Biochemist: This site mixes greasy side chains with many lysines and arginines, so a binder has to bury the first without stranding the charges. The target is a methylated-DNA-[protein]-cysteine S-methyltransferase DNA binding domain-containing protein, and the binder is an 86-residue minibinder.

Target: MARKSWQEKLADDKDLPRVEKITDKMSKRWGEGTFVIPAPREVDEIMREVPEGKLITINQIRQILAKKHNATIACPITTGIFAWIAAHAAEEARAEGKKDITPWWRTLKTGGILNEKYPGGIERQKELLEKEGHKIIQKGKKYVVADFEKHLIQL

Starting binder: QLLDDDDDEEYDDLFFELADLAWDFADKTGISFSSALIALLEAFADFVDEIESGGDDDESGISKESFKKRFLASLRQLYLEYKRSQ

Structural biologist: All structures and outcomes here are computed, with no experimental confirmation.

Biochemist: The first step mutates the binder's second helix: Ser34Asn + Leu40Phe.

Structural biologist: Ser34 hydrogen-bonds to target Asp15 and Arg18, while Leu40 grazes target Ile77. The pair scores far below the start. No reliable pose emerges, so crowding by either larger side chain is only a guess.

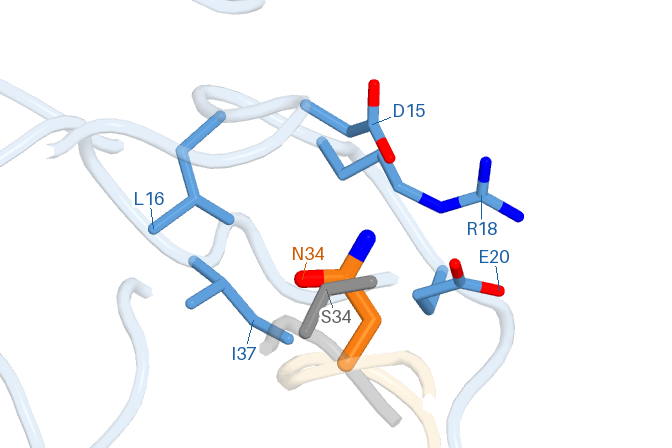
Ser34Asn near target Asp15 and Arg18, with the old side chain gray, the new one orange and target residues blue. Only one of the repeated predictions is pictured each time, with dashes for its possible hydrogen bonds; only those that persist from model to model count as bonds in the text.

Biochemist: What about Ala26Glu + Phe44Gln?

Structural biologist: Ala26 brushes target Lys14, and Phe44 rests on target Trp30 and Ile77. Predicted binding is reduced. Glu26 gains a salt bridge to Lys14, but Gln44 hardly reaches the ring's former partners, suggesting that the bridge cannot repay the lost packing.

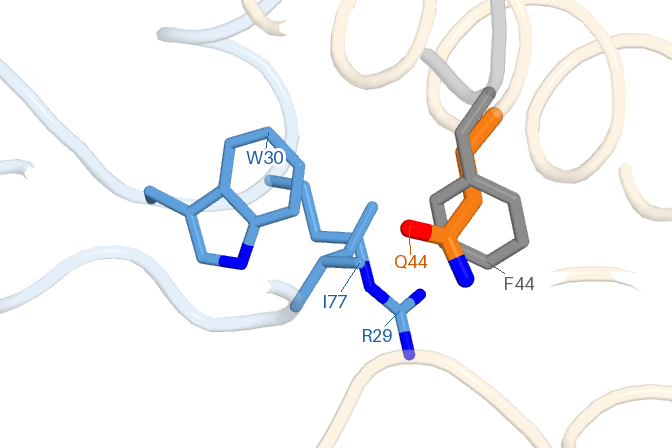
Phe44Gln beside target Trp30 and Ile77.

Biochemist: And Asp5His + Ala19Glu?

Structural biologist: Asp5 makes a backbone hydrogen bond with target Lys142, and Ala19 lies against target Ile81. This is expected to be a much weaker binder, with no trustworthy pose. Burying a charge against isoleucine is a plausible cause.

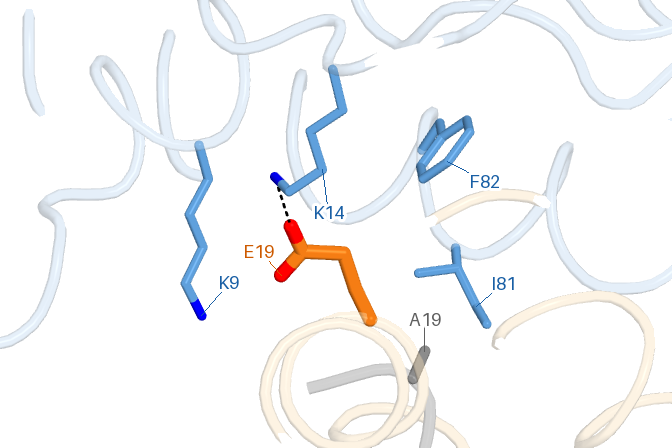
Ala19Glu near target Ile81 and Phe82.

Biochemist: Next is Asp4Asn + Glu9Asp, in the opening loop.

Structural biologist: Asp4 has no lasting contact, and Glu9 sits near the like charge of target Glu116. Predicted binding improves, making this the current lead. Asn4 stays free, while Asp9, still near Glu116, forms a salt bridge with target Lys109. The shorter acid may place its charge better.

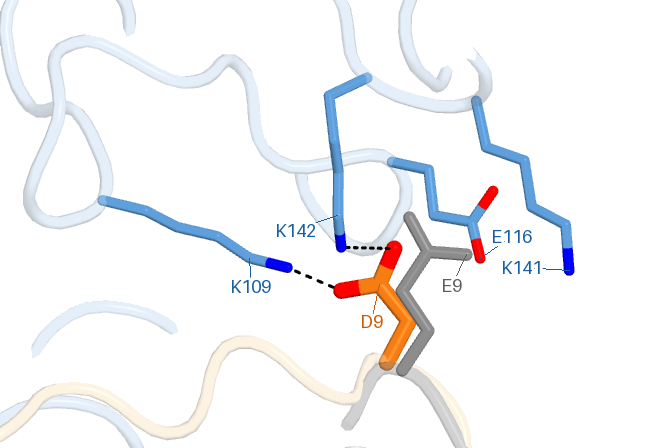
Glu9Asp near target Lys109 and Glu116.

Biochemist: On that background, Phe16Asn + Asp49Asn?

Structural biologist: Phe16 nestles among target Trp6, Ile81, Trp84 and Ile85, while Asp49 skims target Lys28. Predicted binding is unchanged, so the lead stays. Asn16 retains only Trp84, but Asn49 hydrogen-bonds to the backbone of target Lys25, perhaps compensating.

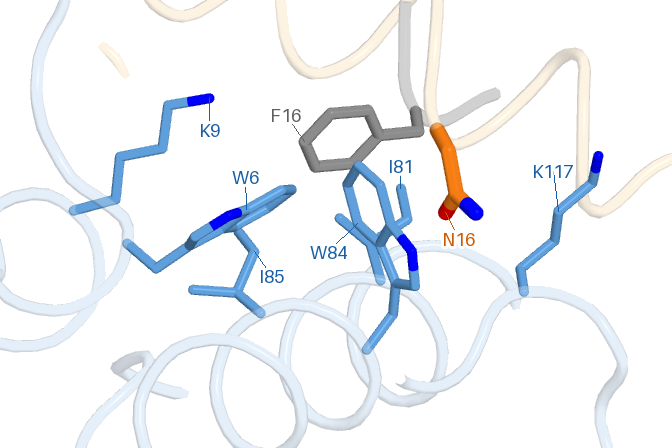
Phe16Asn among target Trp6, Ile81, Trp84 and Ile85.

Biochemist: How does Phe33His + Asp46Asn fare?

Structural biologist: Phe33 contacts target Lys14 and Leu16, and Asp46 pairs with target Lys25. The combination is predicted to be harmful. His33 lets go of Leu16 and neutral Asn46 gives up the salt bridge, so either loss could be responsible.

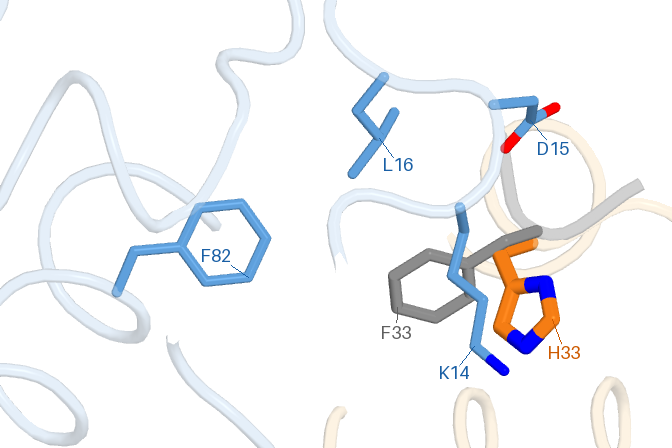
Phe33His near target Lys14 and Leu16.

Biochemist: Take the neighbors Ala45Thr + Asp46Phe.

Structural biologist: Ala45 sits on target Trp30, next to that Asp46 salt bridge. The design scores far below the current lead. Thr45 keeps Trp30, but Phe46 finds no partner. The missing bridge may matter, as may threonine's poor fit to a helix.

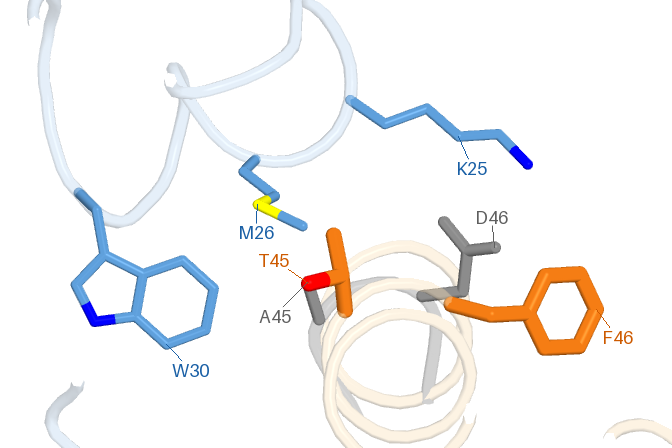
Ala45Thr + Asp46Phe beside target Lys25, Met26 and Trp30.

Biochemist: What happens with Asp20Glu + Glu42Asn?

Structural biologist: Asp20 bridges to target Arg3 and Lys9. Glu42 hydrogen-bonds to target Thr23 and leans on Lys25 and Met26. A weaker binder is expected. The pose moves, Glu20 trades its bridges for target Trp84, and Asn42 disengages. Side-chain reach may matter even when charge is conserved.

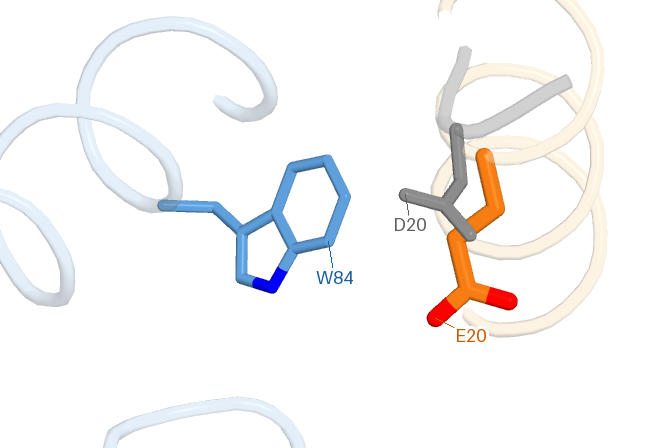
Asp20Glu near target Trp84, with the old binder overlaid on the new pose.

Biochemist: Then Phe16Tyr + Val48Leu?

Structural biologist: Phe16 occupies the patch around target Ile81 and Trp84, and Val48 touches target Arg29. This scores above the current lead and replaces it. Tyr16 holds Ile81 and Trp84, reaches target Lys117 and hydrogen-bonds to target Asn115, while Leu48 stays on Arg29. The added hydroxyl could help, as could leucine's preference for helices.

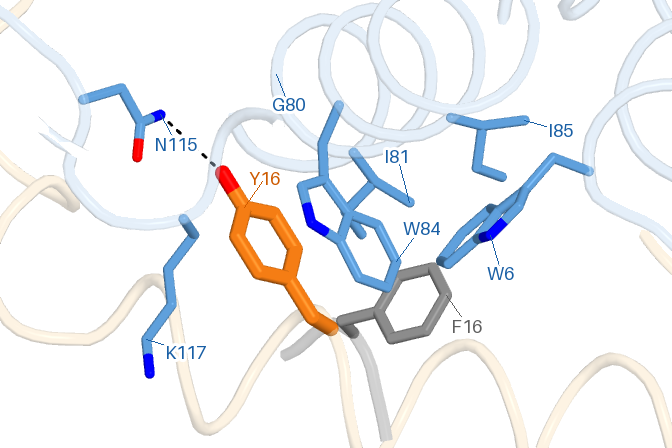
Phe16Tyr near target Ile81, Trp84, Asn115 and Lys117.

Biochemist: Now Ile38Leu + Leu40Asn.

Structural biologist: Ile38 meets target Glu20 and Ile37, and Leu40 now rests on target Ile77. Predicted binding falls sharply. Leu38 adds target Arg18 and Phe35, whereas Asn40 loses contact. I suspect the polar replacement, which removes hydrophobic cover from Ile77.

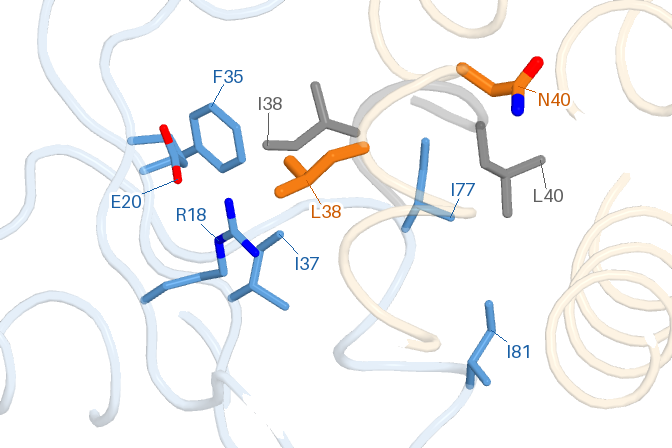
Ile38Leu + Leu40Asn near target Glu20, Ile37 and Ile77.

Biochemist: And Leu40Val + Ala45Leu?

Structural biologist: The original residues cover target Ile77 and Trp30, respectively. The pair is predicted to be very harmful. Leu45 adds target Met26, but Val40 falls short of Ile77. Phenylalanine, asparagine and valine at 40 all accompany large losses, hinting that leucine's shape matters, though none is tested alone.

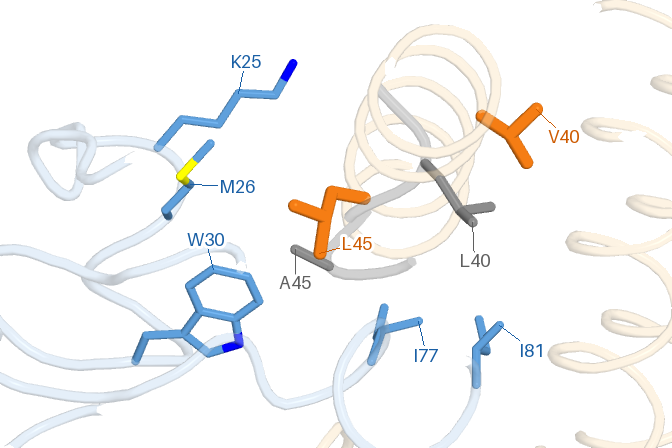
Leu40Val + Ala45Leu near target Met26, Trp30 and Ile77.

Biochemist: What of Tyr16Arg + Phe33Gln?

Structural biologist: Tyr16 spans target Ile81, Trp84, Asn115 and Lys117, while Phe33 covers target Lys14 and Leu16. Expect a much weaker binder. Arg16 loses Ile81 and Asn115 and brings positive charge beside Lys117, probably causing repulsion. Gln33 keeps its neighbors and adds a backbone hydrogen bond with target Asp15, but offers less nonpolar surface.

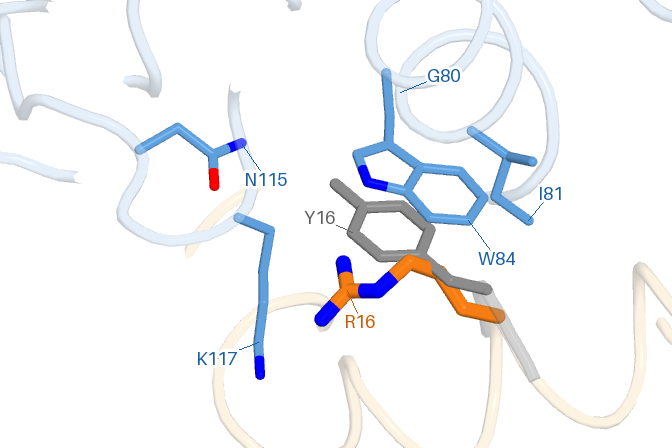
Tyr16Arg near target Trp84 and Lys117.

Biochemist: How about Gln1Met + Ala45Gln?

Structural biologist: Gln1 is away from the interface, and Ala45 touches target Trp30. These are predicted to be harmless but bring no gain, so the lead stays. Met1 remains free, and Gln45 touches Trp30 and target Lys25. Position 45 apparently has room, so bulk alone seems unlikely to explain the threonine and leucine steps.

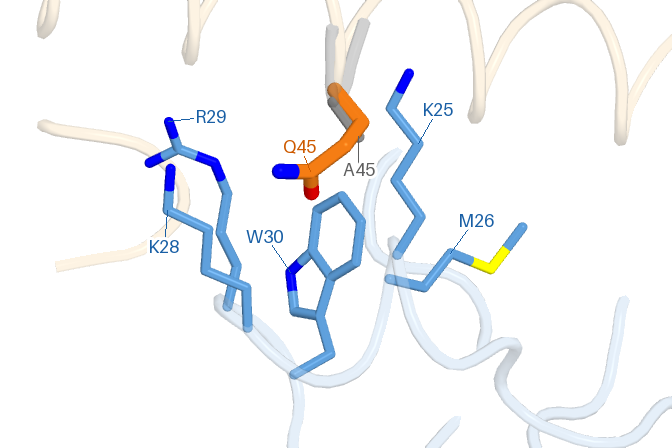
Ala45Gln beside target Lys25 and Trp30.

Biochemist: And Tyr16His + Ser32Met?

Structural biologist: Tyr16 has its packing and its bond to target Asn115, while loop residue Ser32 lightly touches target Asp15 and Arg18. The design scores level with the current lead, which is kept. His16 preserves the packing without that bond, and Met32 lies against Asp15. The hydroxyl therefore looks dispensable, at least in this pairing.

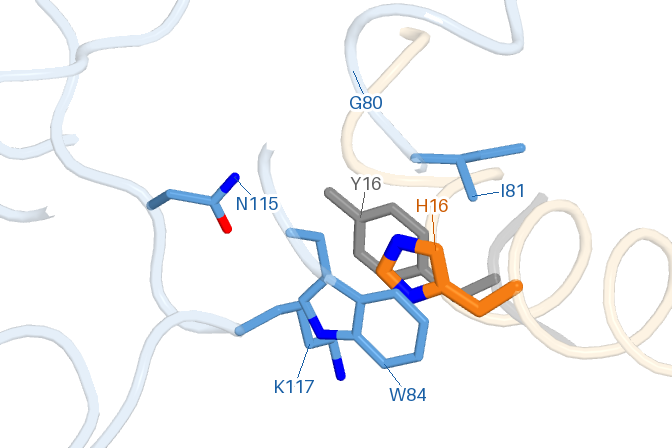
Tyr16His near target Ile81, Trp84 and Lys117.

Biochemist: What does Phe15Trp + Glu42Phe do?

Structural biologist: Phe15 covers target Ile77 and Ile81, and Glu42 now only skims target Thr23, Lys25 and Met26. Predicted binding is greatly reduced. The binder repositions, Trp15 keeps only Ile77, and Phe42 just grazes Met26. The larger rings may not fit the original arrangement.

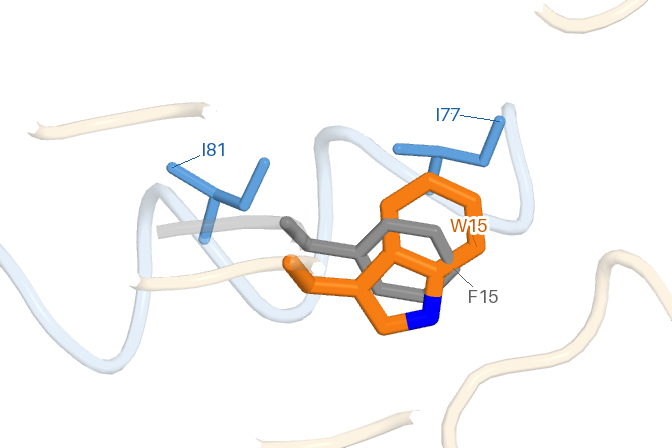
Phe15Trp beside target Ile77 and Ile81.

Biochemist: Consider Trp23Phe + Leu48Tyr.

Structural biologist: Trp23 contacts target Lys9, Pro40 and Ile85, and Leu48 lies along target Arg29. The result scores far below the current lead. Phe23 swaps Pro40 for target Trp84, and Tyr48 stays on Arg29. The pose shifts, breaking salt bridges from binder Asp20 and Asp27, so the indole may help seat the first helix.

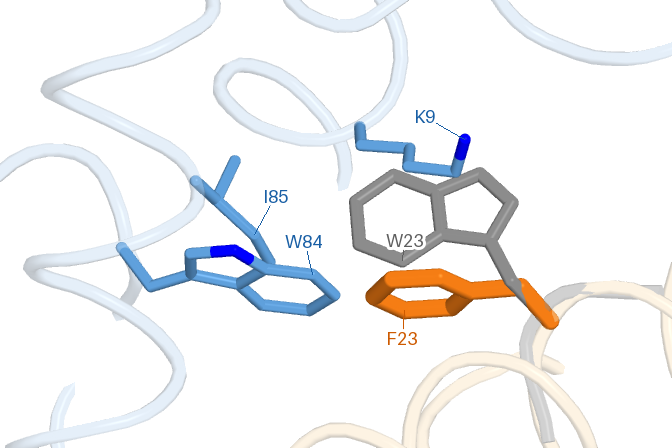
Trp23Phe near target Lys9, Trp84 and Ile85, with the old binder overlaid on the new pose.

Biochemist: And Asp7Glu + Phe15Asp?

Structural biologist: Asp7 has no regular partner, while Phe15 lies across target Ile77 and Ile81. The step is predicted to be strongly harmful. Neither new residue engages the target. Since position 7 is free either way, replacing the ring with a charge is the likelier cause.

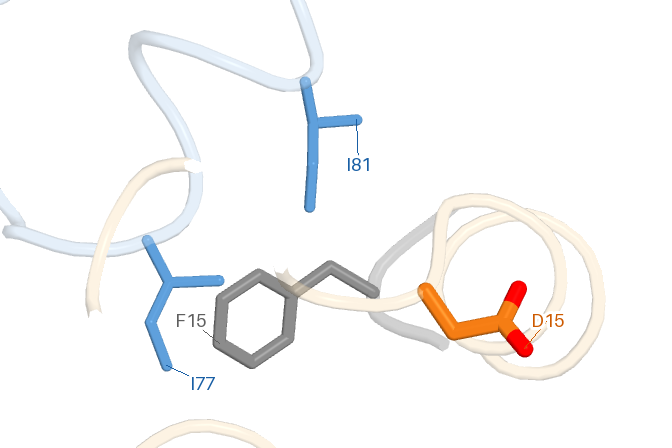
Phe15Asp beside target Ile77 and Ile81.

Biochemist: What about Ala19Leu + Ala26Ser?

Structural biologist: Ala19 touches target Ile81, and Ala26 currently has no stable contact. This is expected to be a stronger binder and becomes the current lead. Leu19 only brushes Ile81 and target Phe82, and Ser26 grazes target Lys14, which explains little. A subtle reseating may contribute, since binder Phe15 gains target Thr78 and binder Tyr16 hydrogen-bonds to target Lys9.

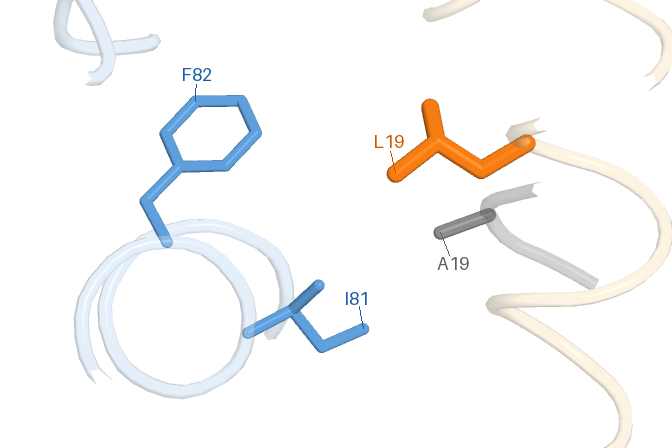
Ala19Leu near target Ile81 and Phe82.

Biochemist: Which design is best overall?

Structural biologist: That last one, carrying Asp4Asn + Glu9Asp + Phe16Tyr + Val48Leu + Ala19Leu + Ala26Ser. It scores far above the start, with a confidently predicted interface.

Final binder: QLLNDDDDDEYDDLFYELLDLAWDFSDKTGISFSSALIALLEAFADFLDEIESGGDDDESGISKESFKKRFLASLRQLYLEYKRSQ

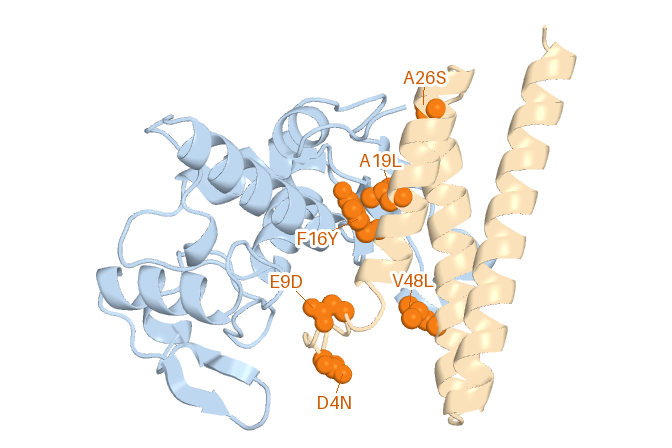
The final complex, with the target pale blue, the binder pale orange and side chains that differ from the start as orange spheres.

Biochemist: So what does this target want?

Structural biologist: The predictions favor a hydrophobic center, although paired mutations leave individual credit uncertain. Binder Phe15 and Phe44 cover target Ile77, with Leu37 and Leu41 packing nearby and leucine preferred at 40. Binder Trp23 suits target Ile85, and Phe33 suits target Leu16. Position 16, by target Trp84, accommodates several neutral side chains, with tyrosine in the best design, and leucine is compatible with 19 and 48.

Around that center, they favor binder acids facing target bases: Asp9 with Lys109, Asp13 with Lys117, Asp20 with Lys9 and Asp27 with Lys4 and Lys14. They also favor keeping Glu42 and Asp46, and a small hydrogen-bonding Ser34 by target Asp15 and Arg18. They argue against charge at 15 or 19, arginine at 16, polar replacements at 33, 40 or 44, and resizing the rings at 15 and 23.